The target is an ImmA/IrrE family metallo-endopeptidase from Eubacterium.

Target sequence: MYYFISKKVAEIHDEFNINTFPVPIADIEQILIDLDYDIMILPDITKACVIGDTIMMPYAETPEYRRLLAHEVGHIFLHDFNSFRQNPFNTRKCECQAEAFAAYFLIEESLFLEDLKCLYDEELAEKYGVPIEFILFRKTLIDHLAA

Starting minibinder: QRLRYMSPEKAAELQERYNELDEALQAGDMERARELISMQRGLTEEDIERVYRSLRKFIRENPEVFRRVQ

A model of the two together, with the target as the first chain:
């Protein structure tokens, strides 16, 4: 579906040696640190955001936190936030792209296609360390060329 | 890791950005406030206020990390 994003994710997986699933939270955080961001948790916010070079994360259970971190990585690699202006159309597009990035990043396609042959959605969510709703979203991104 | 990671340089920068956010909100300048909270998040005024209050609380609760005006 999002070929340009899927290709970018593959490059990032190579560059940062991401080959373990679930992707360890420390590995995701290290990508952000390597790009010169600090990360902090603000327990009273509901949406992640960035102030200067500090990423503000809400509190969340581990699967949701992993998803949210990957979503922020997506914004960083796909969106030059100095080049984007706040408006509803661009905001929705950027959010959709960042979420697709997170899905490709956290759930590698060739492994996912093999796992779909023998794992139920709950088992997939546990294996990839993400919320079950995110597994459902990832399925919508599968390239059906082999069908 | 759920532990916060904050270098001294980043702490000083964060405090400066907080001061800018505080000034923007005192002036009612929501456009400036949105610019200071980057990443095209579709933040509502309520979201911005939550970030402002939560950040203020965090800075006040961590004086060993954040520079204080002496």
């Amino acid at each position: 579906m999002y070929y340009f994003i899927s290709k970018k994710v593959a490059e990032i997986h190579d560059e940062f040696n991401i080959n373990t699933f679930p992707v360890p939270i420390a590995d995701i955080e290290q990508i952000l640190i390597d790009l010169d961001y600090d990360i902090m948790i603000l327990p009273d916010i509901t949406k992640a955001c960035v102030i200067g070079d500090t990423i503000m994360m809400p509190y969340a259970e581990t699967p949701e936190y992993r998803r949210l971190l990957a979503h922020e990585v997506g914004h960083i690699f796909l969106h030059d936030f100095n080049s984007f202006r706040q408006n509803p159309f661009n905001t929705r597009k950027c959010e959709c792209q960042a979420e697709a990035f997170a899905a490709y990043f956290l759930i590698e396609e060739s492994l996912f296609l093999e796992d779909l042959k023998c794992l139920y959605d709950e088992e997939l969510a546990e294996k990839y360390g993400v919320p079950i709703e995110f597994i459902l979203f990832r399925k919508t991104l599968i390239d059906h060329l082999a069908a | 890791q759920r532990l916060r990671y904050m270098s001294p340089e980043k702490a000083a920068e964060l405090q400066e950005r907080y001061n800018e956010l505080d000034e923007a909100l005192q002036a009612g300048d929501m456009e400036r406030a949105r610019e200071l909270i980057s990443m095209q998040r579709g933040l509502t005024e309520e979201d911005i206020e939550r970030v402002y209050r939560s950040l203020r609380k965090f800075i006040r609760e961590n004086p060993e990390v954040f520079r204080r005006v002496q």

Every structure and every statement about binding here comes from prediction, with nothing measured.

## Mutant 1: positions 5, 13 and 55

The binder's tyrosine 5 goes to leucine, glutamate 13 to threonine and leucine 55 to tryptophan. In the parent, here the starting design, Tyr5 has no steady contact, Glu13 sits near the target's like-charged Asp53, and Leu55 grazes target Leu42, Ile51 and Met56.

Per the model, these substitutions probably lower affinity, and the parent stays. No reliable pose emerges. Tryptophan may be too bulky for that hydrophobic patch, though any of the three could be responsible.

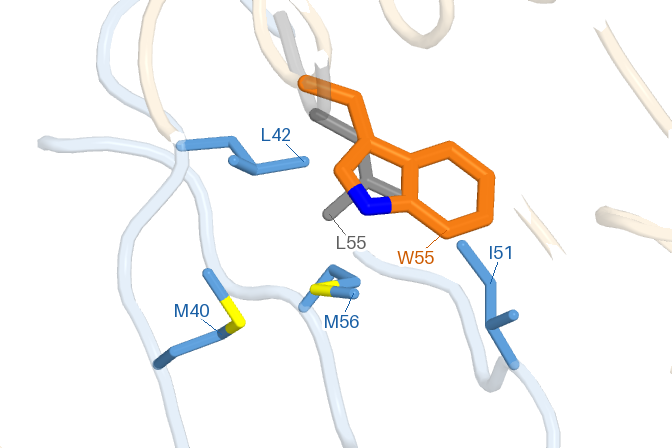
Leucine 55 to tryptophan near target Met40, Leu42, Ile51 and Met56, with the old side chain gray, the new one orange and target residues blue. The close-ups each come from a single predicted structure, whose polar contacts are dashed; the text goes by what most predictions agree on, which may be fewer bonds.

## Mutant 2: positions 4, 7 and 54

This mutant changes arginine 4 to glutamine, serine 7 to asparagine and serine 54 to histidine. Arg4 brushes target Ile39, Ser7 has no regular partner, and Ser54 rests on target Leu42.

Predicted binding after these substitutions is reduced, so they are dropped. The model cannot place the binder with confidence, leaving the cause open.

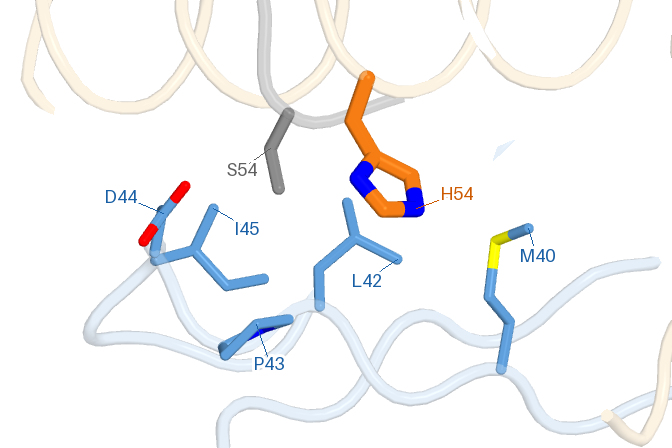
Serine 54 to histidine beside target Leu42, Pro43, Asp44 and Ile45.

## Mutant 3: positions 13, 35 and 41

The substitutions are glutamate 13 to glycine, glutamate 35 to leucine and arginine 41 to leucine. Glu13 lies near target Asp53, Glu35 skims target Arg85, and Arg41 contacts target Cys49 while forming a salt bridge with Glu72.

Binding is predicted to be preserved, and the parent is kept. Gly13 has no steady contact, Leu35 still skims Arg85, and Leu41 meets target Thr91. Elsewhere, binder Lys57 pairs with target Asp44 and Leu55 settles on target Met56, while Leu14 leaves target Ile51 and Met56. Gains and losses plausibly cancel.

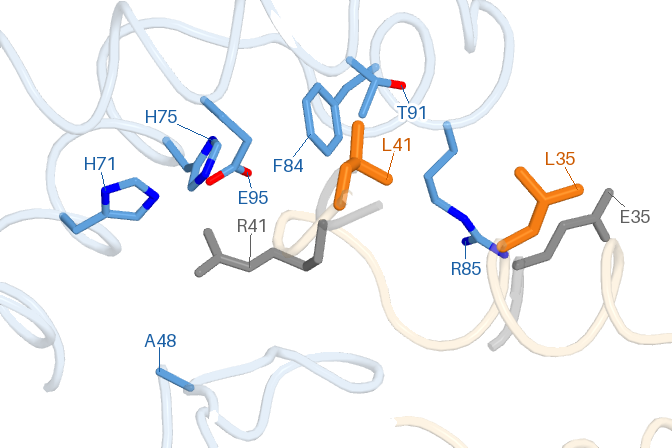
Arginine 41 to leucine and glutamate 35 to leucine, with target Arg85, Thr91 and Glu95.

## Mutant 4: positions 1, 36 and 38

Glutamine 1 goes to histidine, leucine 36 to phenylalanine and serine 38 to proline. Gln1 has no lasting contact. Leu36 lightly touches target Val50 and Ile51, and Ser38 grazes target Val50 and Phe81.

The model suggests that this set lowers affinity, and it is discarded. The pose is uncertain. Proline restricts the loop and removes a backbone hydrogen-bond donor, which is one possible cause.

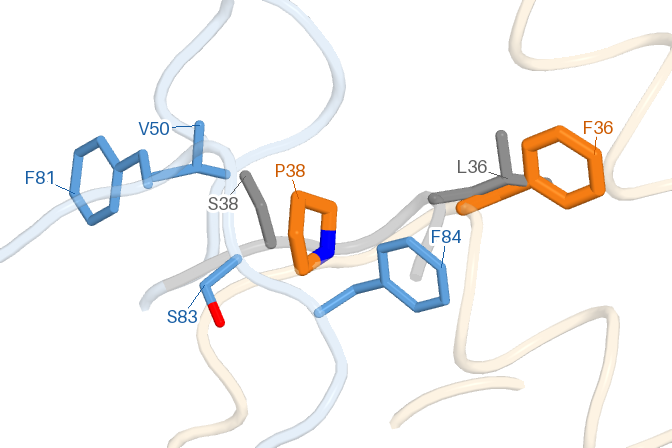
Serine 38 to proline and leucine 36 to phenylalanine near target Val50, Phe81 and Phe84.

## Mutant 5: positions 14, 37 and 51

Here the binder's leucine 14 becomes glycine, isoleucine 37 leucine and valine 51 methionine. Leu14 lies against target Met40, Ile51 and Met56, Ile37 against target Ile51, and Val51 against target Ile45 and Cys49.

Predicted binding after these changes is sharply reduced, and the parent stands. No dependable pose is found. All three alter hydrophobic packing on the target's strands, and glycine may also loosen the binder's first helix.

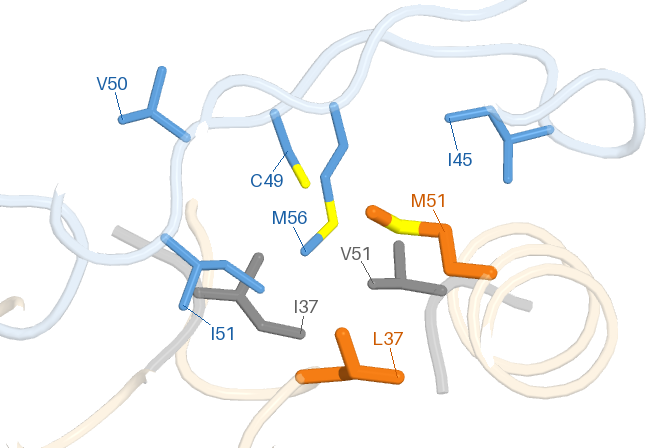
Valine 51 to methionine and isoleucine 37 to leucine against target Ile45, Cys49 and Ile51.

## Mutant 6: position 2

The only substitution is arginine 2 to isoleucine, in the binder's N-terminal strand. Arg2 just reaches target Ile41.

Modelled binding is preserved, and the substitution is not adopted. Ile2 makes a backbone hydrogen bond with Ile41, consistent with isoleucine's preference for strands. Binder Arg4 gains a salt bridge to target Glu29 and Tyr5 meets target Ile33, but Leu14 loses target Met56, which may offset the gains.

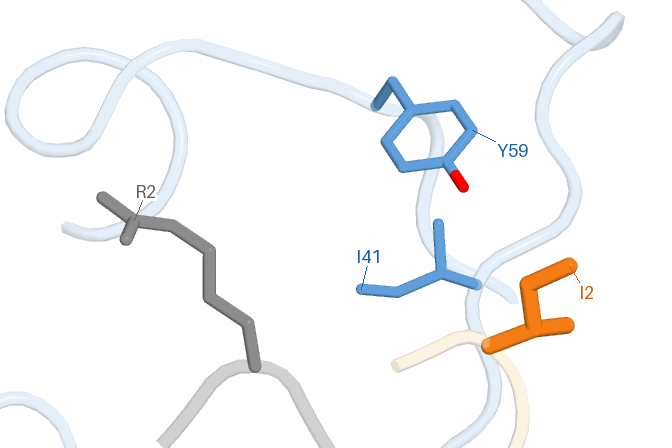
Arginine 2 to isoleucine near target Ile41 and Tyr59, with the old binder laid onto the new pose.

## Mutant 7: position 10

Lysine 10 changes to histidine. The lysine forms salt bridges with target Asp36 and Asp53, hydrogen-bonds to the Asp36 backbone and leans on target Asp38.

Per the model, histidine probably lowers affinity, so lysine stays. The binder has no convincing placement. Shorter and mostly uncharged, histidine is likely a poor partner for this cluster of aspartates.

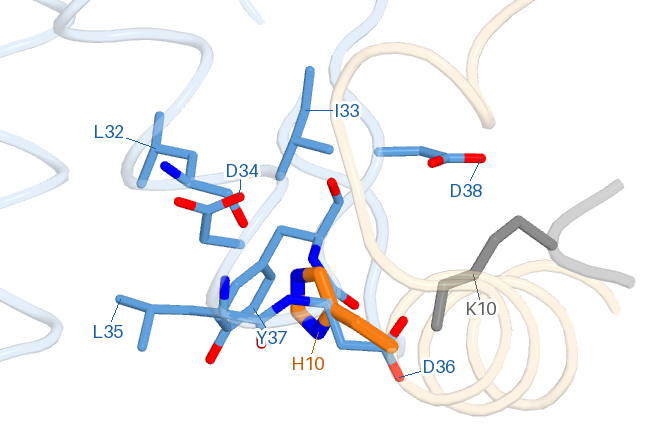
Lysine 10 to histidine near target Asp36, Tyr37 and Asp38, with the mutant laid onto the parent's pose.

## Mutant 8: positions 4, 41 and 55

Arginine 4 goes to leucine, arginine 41 to tyrosine and leucine 55 to aspartate. Arg4 brushes target Ile39, Arg41 engages target Cys49 and Glu72, and Leu55 borders target Leu42, Ile51 and Met56.

Binding after these substitutions is predicted to fall steeply, and none is kept. The model settles on no pose. Arg41 is replaced without a net loss in mutant 3, so the carboxylate placed beside hydrophobic residues at 55 is a reasonable, unproven suspect.

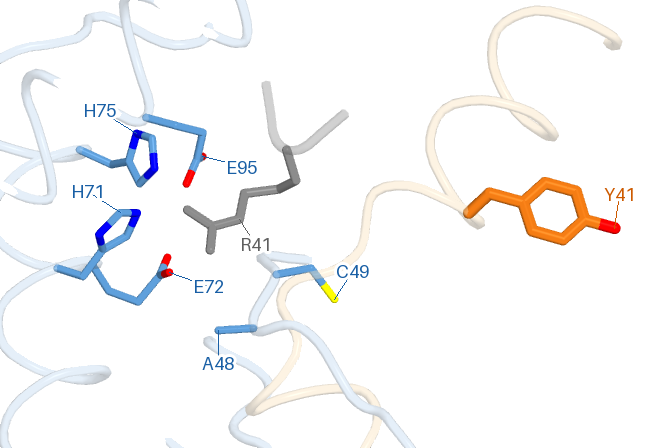
Arginine 41 to tyrosine near target Cys49, Glu72 and His75, with the mutant laid onto the parent's pose.

## Mutant 9: positions 3, 38 and 39

This mutant carries leucine 3 to isoleucine, serine 38 to arginine and methionine 39 to serine. Leu3 has no steady partner, Ser38 grazes target Val50 and Phe81, and Met39 packs against target Val50, His75, Ile76 and Phe81.

Binding is predicted to improve, and this becomes the parent. Arg38 pairs backbone to backbone with Val50 and hydrogen-bonds to target Asn82 and the Gly52 backbone. Ser39 bonds to the target's Ala48 backbone and rests on Cys49, while Ile3 brushes target Ile39 and Met40.

Binder Arg2 and Arg4 now pair with the backbones of target Ile41 and Ile39, and Arg4 bridges to target Glu29, although Lys10 loses its hydrogen bond to the target's Asp36 backbone. Pairing along both target strands likely explains the gain, which belongs to the substitutions as a set.

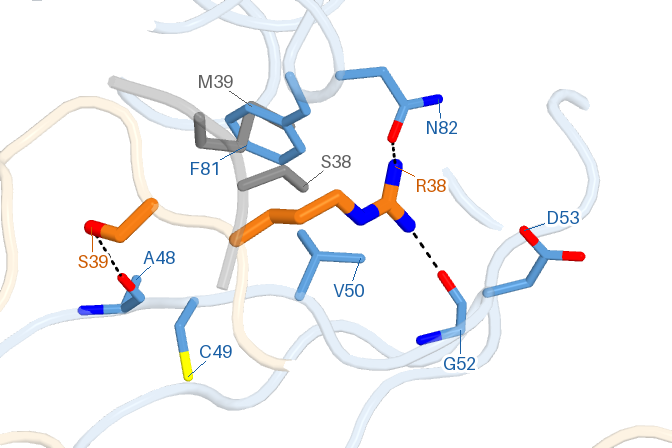
Methionine 39 to serine and serine 38 to arginine along target Ala48, Cys49, Val50, Gly52 and Asn82.

## Mutant 10: positions 2, 50 and 55

Arginine 2 becomes alanine, arginine 50 glutamine and leucine 55 lysine. Arg2 pairs with the target's Ile41 backbone, Arg50 bonds to its Asp44 backbone, and Leu55 skirts its Met40, Leu42, Ile51 and Met56.

The model indicates a large drop in affinity, so the parent remains. No trustworthy pose results. A charge again faces the hydrophobic patch, though losing either arginine could contribute.

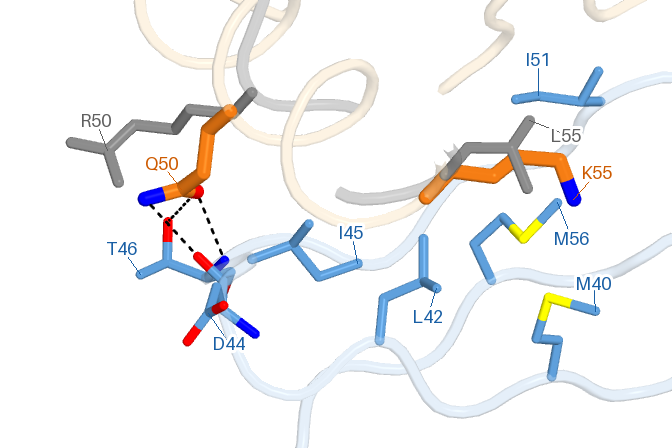
Arginine 50 to glutamine and leucine 55 to lysine, with target Met40, Leu42, Asp44 and Met56.

## Mutant 11: positions 10, 14 and 50

The substitutions are lysine 10 to aspartate, leucine 14 to tyrosine and arginine 50 to lysine. Lys10 sits among target Asp36, Asp38 and Asp53, Leu14 covers target Met40, Ile51 and Met56, and Arg50 bonds to the target's Asp44 backbone.

Predicted binding after these changes is much reduced, and they are set aside. Asp10 faces the like-charged Asp38, Tyr14 keeps the methionines but loses Ile51, and Lys50 only grazes the Asp44 loop. Binder Arg41 gains a hydrogen bond to target Glu95, but the N-terminal strand pairing and the bridge to target Glu29 disappear. Repulsion at 10 is a likely contributor, in keeping with mutant 7.

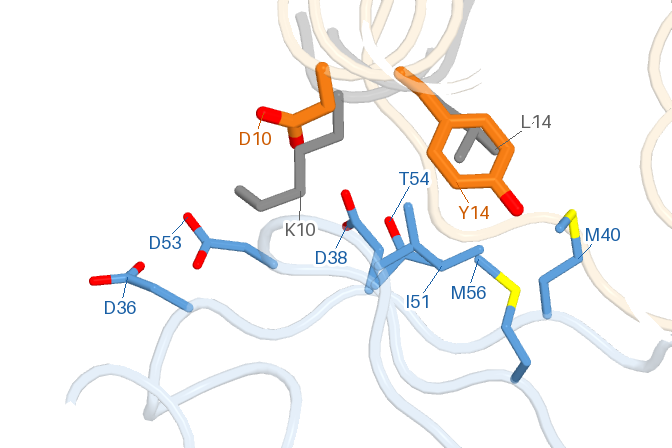
Leucine 14 to tyrosine and lysine 10 to aspartate, with target Asp36, Asp38, Met40, Ile51 and Met56.

## Mutant 12: positions 38, 41 and 43

Arginine 38 goes to tyrosine, arginine 41 to methionine and leucine 43 to phenylalanine. Arg38 bonds with target Val50, Gly52 and Asn82. Arg41 now engages target His71 and Glu95, and Leu43 lies on target Lys47.

Binding is predicted to hold level, and the parent is retained. Tyr38 keeps the backbone bond to Val50, Met41 moves to target Asn90 and Arg92, and Phe43 adds target Cys49. Binder Ser39 and Gln40 lose hydrogen bonds while Lys10 regains one. The loop seems to tolerate trading polar contacts for packing while the Val50 pairing survives.

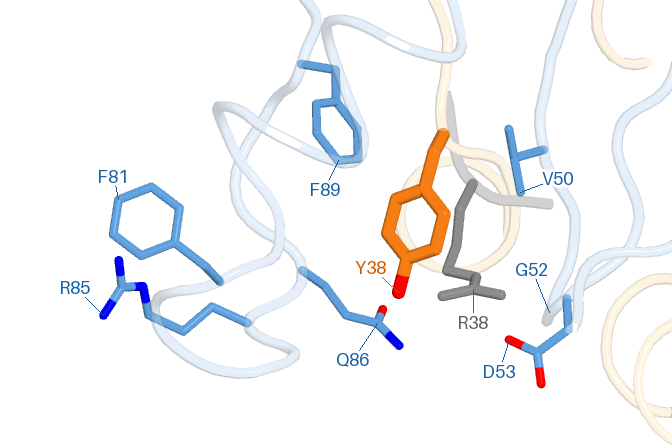
Arginine 38 to tyrosine near target Val50, Gly52 and Phe81.

## Mutant 13: positions 38, 41 and 55

Here arginine 38 becomes leucine, arginine 41 lysine and leucine 55 lysine. The arginines make the bonds just described, and Leu55 edges the target's Met40 and Met56 patch.

Per the model, this set probably lowers affinity greatly, and it is dropped. The pose is unresolved. Since both arginines are replaceable in mutant 12, suspicion falls on Lys55, which mutant 10 shares.

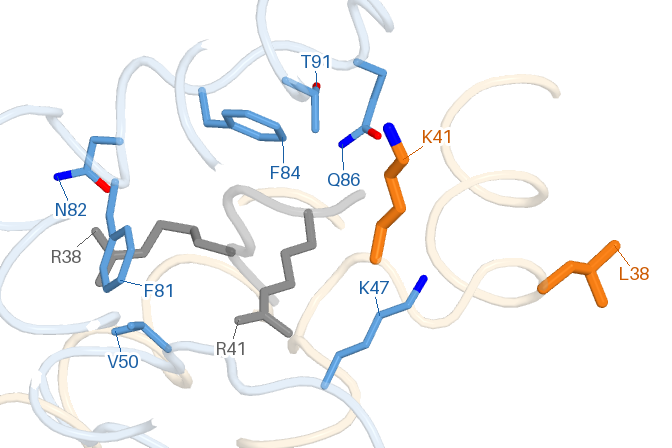
Arginine 41 to lysine and arginine 38 to leucine near target Lys47, Val50 and Asn82, with the mutant laid onto the parent's pose.

## Mutant 14: position 47

The binder's aspartate 47 changes to asparagine. The aspartate lies against target Lys47 and forms a salt bridge with it.

Predicted binding after this substitution is reduced, so aspartate stays. Asn47 only brushes target Thr46 and Lys47. Binder Arg38, Gln40 and Arg41 also lose hydrogen bonds, though Lys10 gains one. The two side chains are similar in size, so the charge is probably what matters.

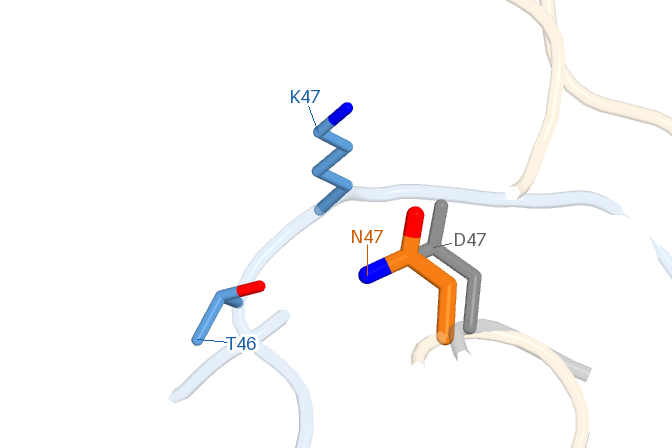
Aspartate 47 to asparagine beside target Thr46 and Lys47.

## Mutant 15: position 42

Glycine 42 goes to tyrosine in the binder's loop. The glycine hydrogen-bonds through its backbone to target Lys47.

Modelled binding is improved, and the mutant becomes the parent. Tyr42 keeps that bond and adds no steady side-chain contact. Binder Tyr5 shifts from target Glu29 to Asp38, and Arg38 and Gln40 lose hydrogen bonds to target Asn82 and Asp80. These contacts do not explain the gain, though replacing glycine may stiffen the loop.

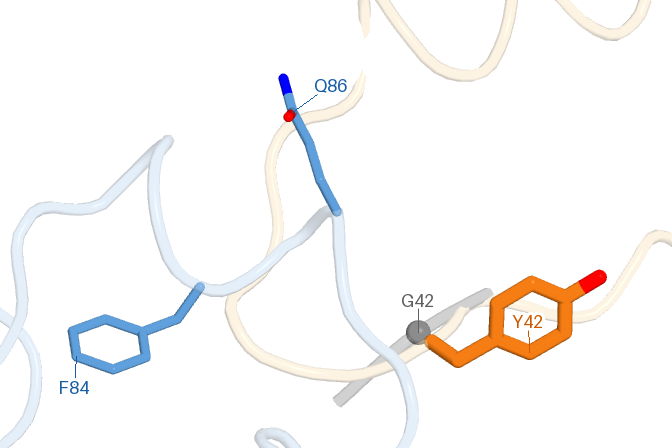
Glycine 42 to tyrosine, with target Phe84 and Gln86.

## Mutant 16: positions 13, 37 and 40

This mutant has glutamate 13 to lysine, isoleucine 37 to valine and glutamine 40 to histidine. Glu13 still faces target Asp53. Ile37 packs against target Cys49 and Ile51 and makes a backbone bond to target Arg85, while Gln40 rests on target His75 and Phe81.

The model suggests that these substitutions raise affinity, and all pass into the new parent. Lys13 forms a salt bridge with Asp53 and touches target Gly52. Val37 keeps the packing without the Arg85 bond, and His40 adds target His79. Binder Lys10 also reaches target Tyr37, and Leu55 closes on target Met56. Turning repulsion into attraction is an appealing explanation, but Lys13 is not tested alone.

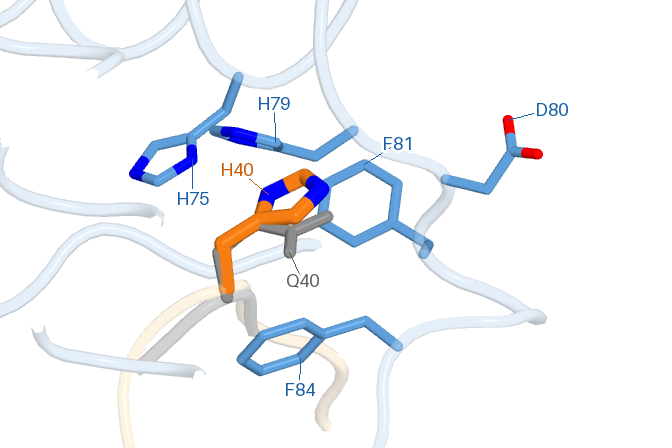
Glutamine 40 to histidine among target His75, His79 and Phe81.

## Mutant 17: position 26

Glutamine 26 becomes glutamate in the binder's first helix, where it has no steady target contact.

Predicted binding after this substitution is unchanged, and the parent stays. Glu26 also finds no partner, so its charge is presumably too distant to matter.

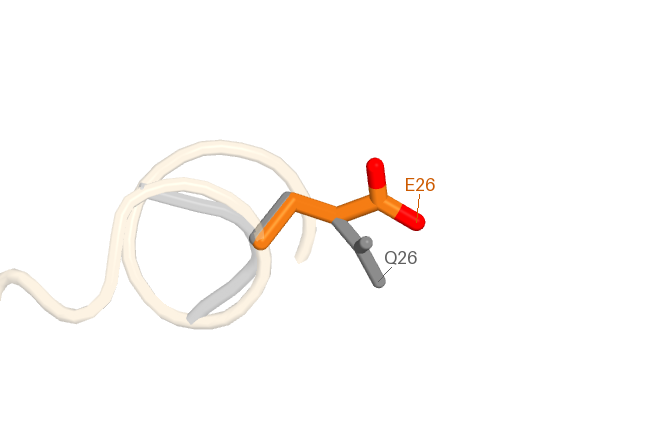
Glutamine 26 to glutamate, with no target residue close enough to draw.

## Mutant 18: position 36

Leucine 36 goes to tryptophan in the binder's second helix. The leucine makes only glancing contact with target Val50 and Ile51.

Binding is predicted to be impaired, so leucine is kept. Trp36 touches the same residues just as lightly, and binder Leu14 loses target Thr54. The large ring may disturb the binder's own packing, as phenylalanine might in mutant 4.

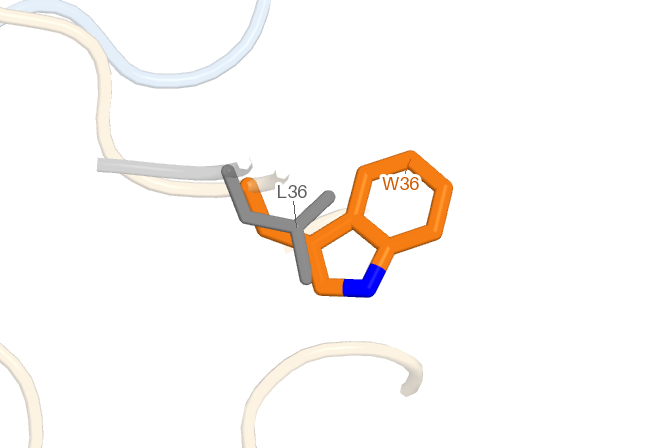
Leucine 36 to tryptophan, with no target residue near enough to show.

## Mutant 19: positions 5, 39 and 54

Tyrosine 5 becomes arginine, serine 39 tyrosine and serine 54 tyrosine. Tyr5 lies on target Ile33 and Asp38 and pairs with the target's Ile39 backbone. Ser39 bonds to the target's Ala48 backbone and touches Cys49, and Ser54 rests on target Leu42.

Per the model, these substitutions probably cut affinity sharply, and the parent stands. Tyr39 spreads over target Lys47 to Cys49 without the hydrogen bond, and Tyr54 reaches target Pro43 and bonds to Asp44. Binder Lys10 and His40 also gain hydrogen bonds. However, Arg5 has no steady contact, and binder Arg2 and Arg4 lose their backbone pairing. Losing that strand likely outweighs the added contacts.

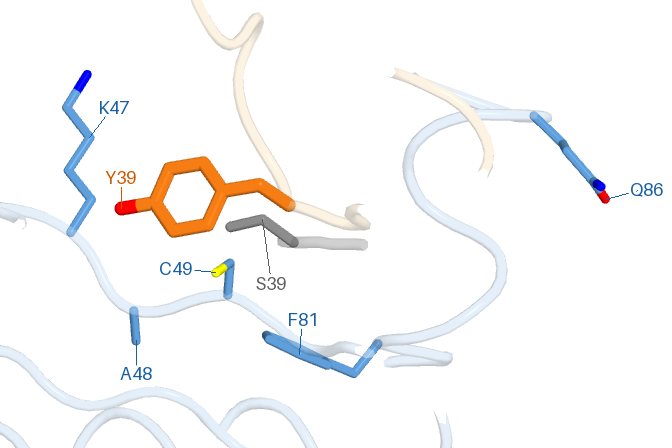
Serine 39 to tyrosine beside target Lys47, Ala48 and Cys49.

## What the predictions favor

The best design is mutant 16, which includes the substitutions of mutants 9 and 15. It is predicted to bind far better than the start, with a confidently modelled interface.

Final sequence: QRIRYMSPEKAAKLQERYNELDEALQAGDMERARELVRSHRYLTEEDIERVYRSLRKFIRENPEVFRRVQ

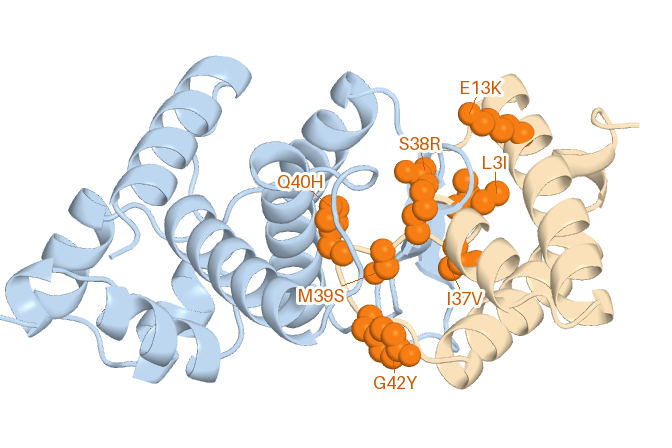
The final complex, with the target pale blue, the binder pale orange and side chains that differ from the start as orange spheres.

The predictions favor a binder that pairs with the target's exposed strands. Binder Arg2, Arg4 and Tyr5 run along target Ile39 to Ile41, while the loop from Arg38 to Tyr42 hydrogen-bonds along target Lys47 to Gly52. The favored loop has a small polar residue at 39, histidine at 40 against target His75, His79 and Phe81, and tyrosine in place of glycine at 42. Positions 38, 41 and 43 accept some variation.

The model also favors complementary charge: lysines at binder 10 and 13 for target Asp36 and Asp53, arginine at 4 for target Glu29, and aspartate at 47 for target Lys47. Single substitutions support Lys10 and Asp47 most directly. Binder Leu14, Val37, Val51, Leu55 and Phe58 supply hydrophobic cover for target Met40, Ile45, Cys49, Ile51 and Met56.

The predictions argue against losing the charge at binder 10 or 47 and against tryptophan at 36. On the weaker evidence of combined substitutions, they also disfavor charge or bulk at 55, glycine or tyrosine at 14, and changes that unpair the N-terminal strand.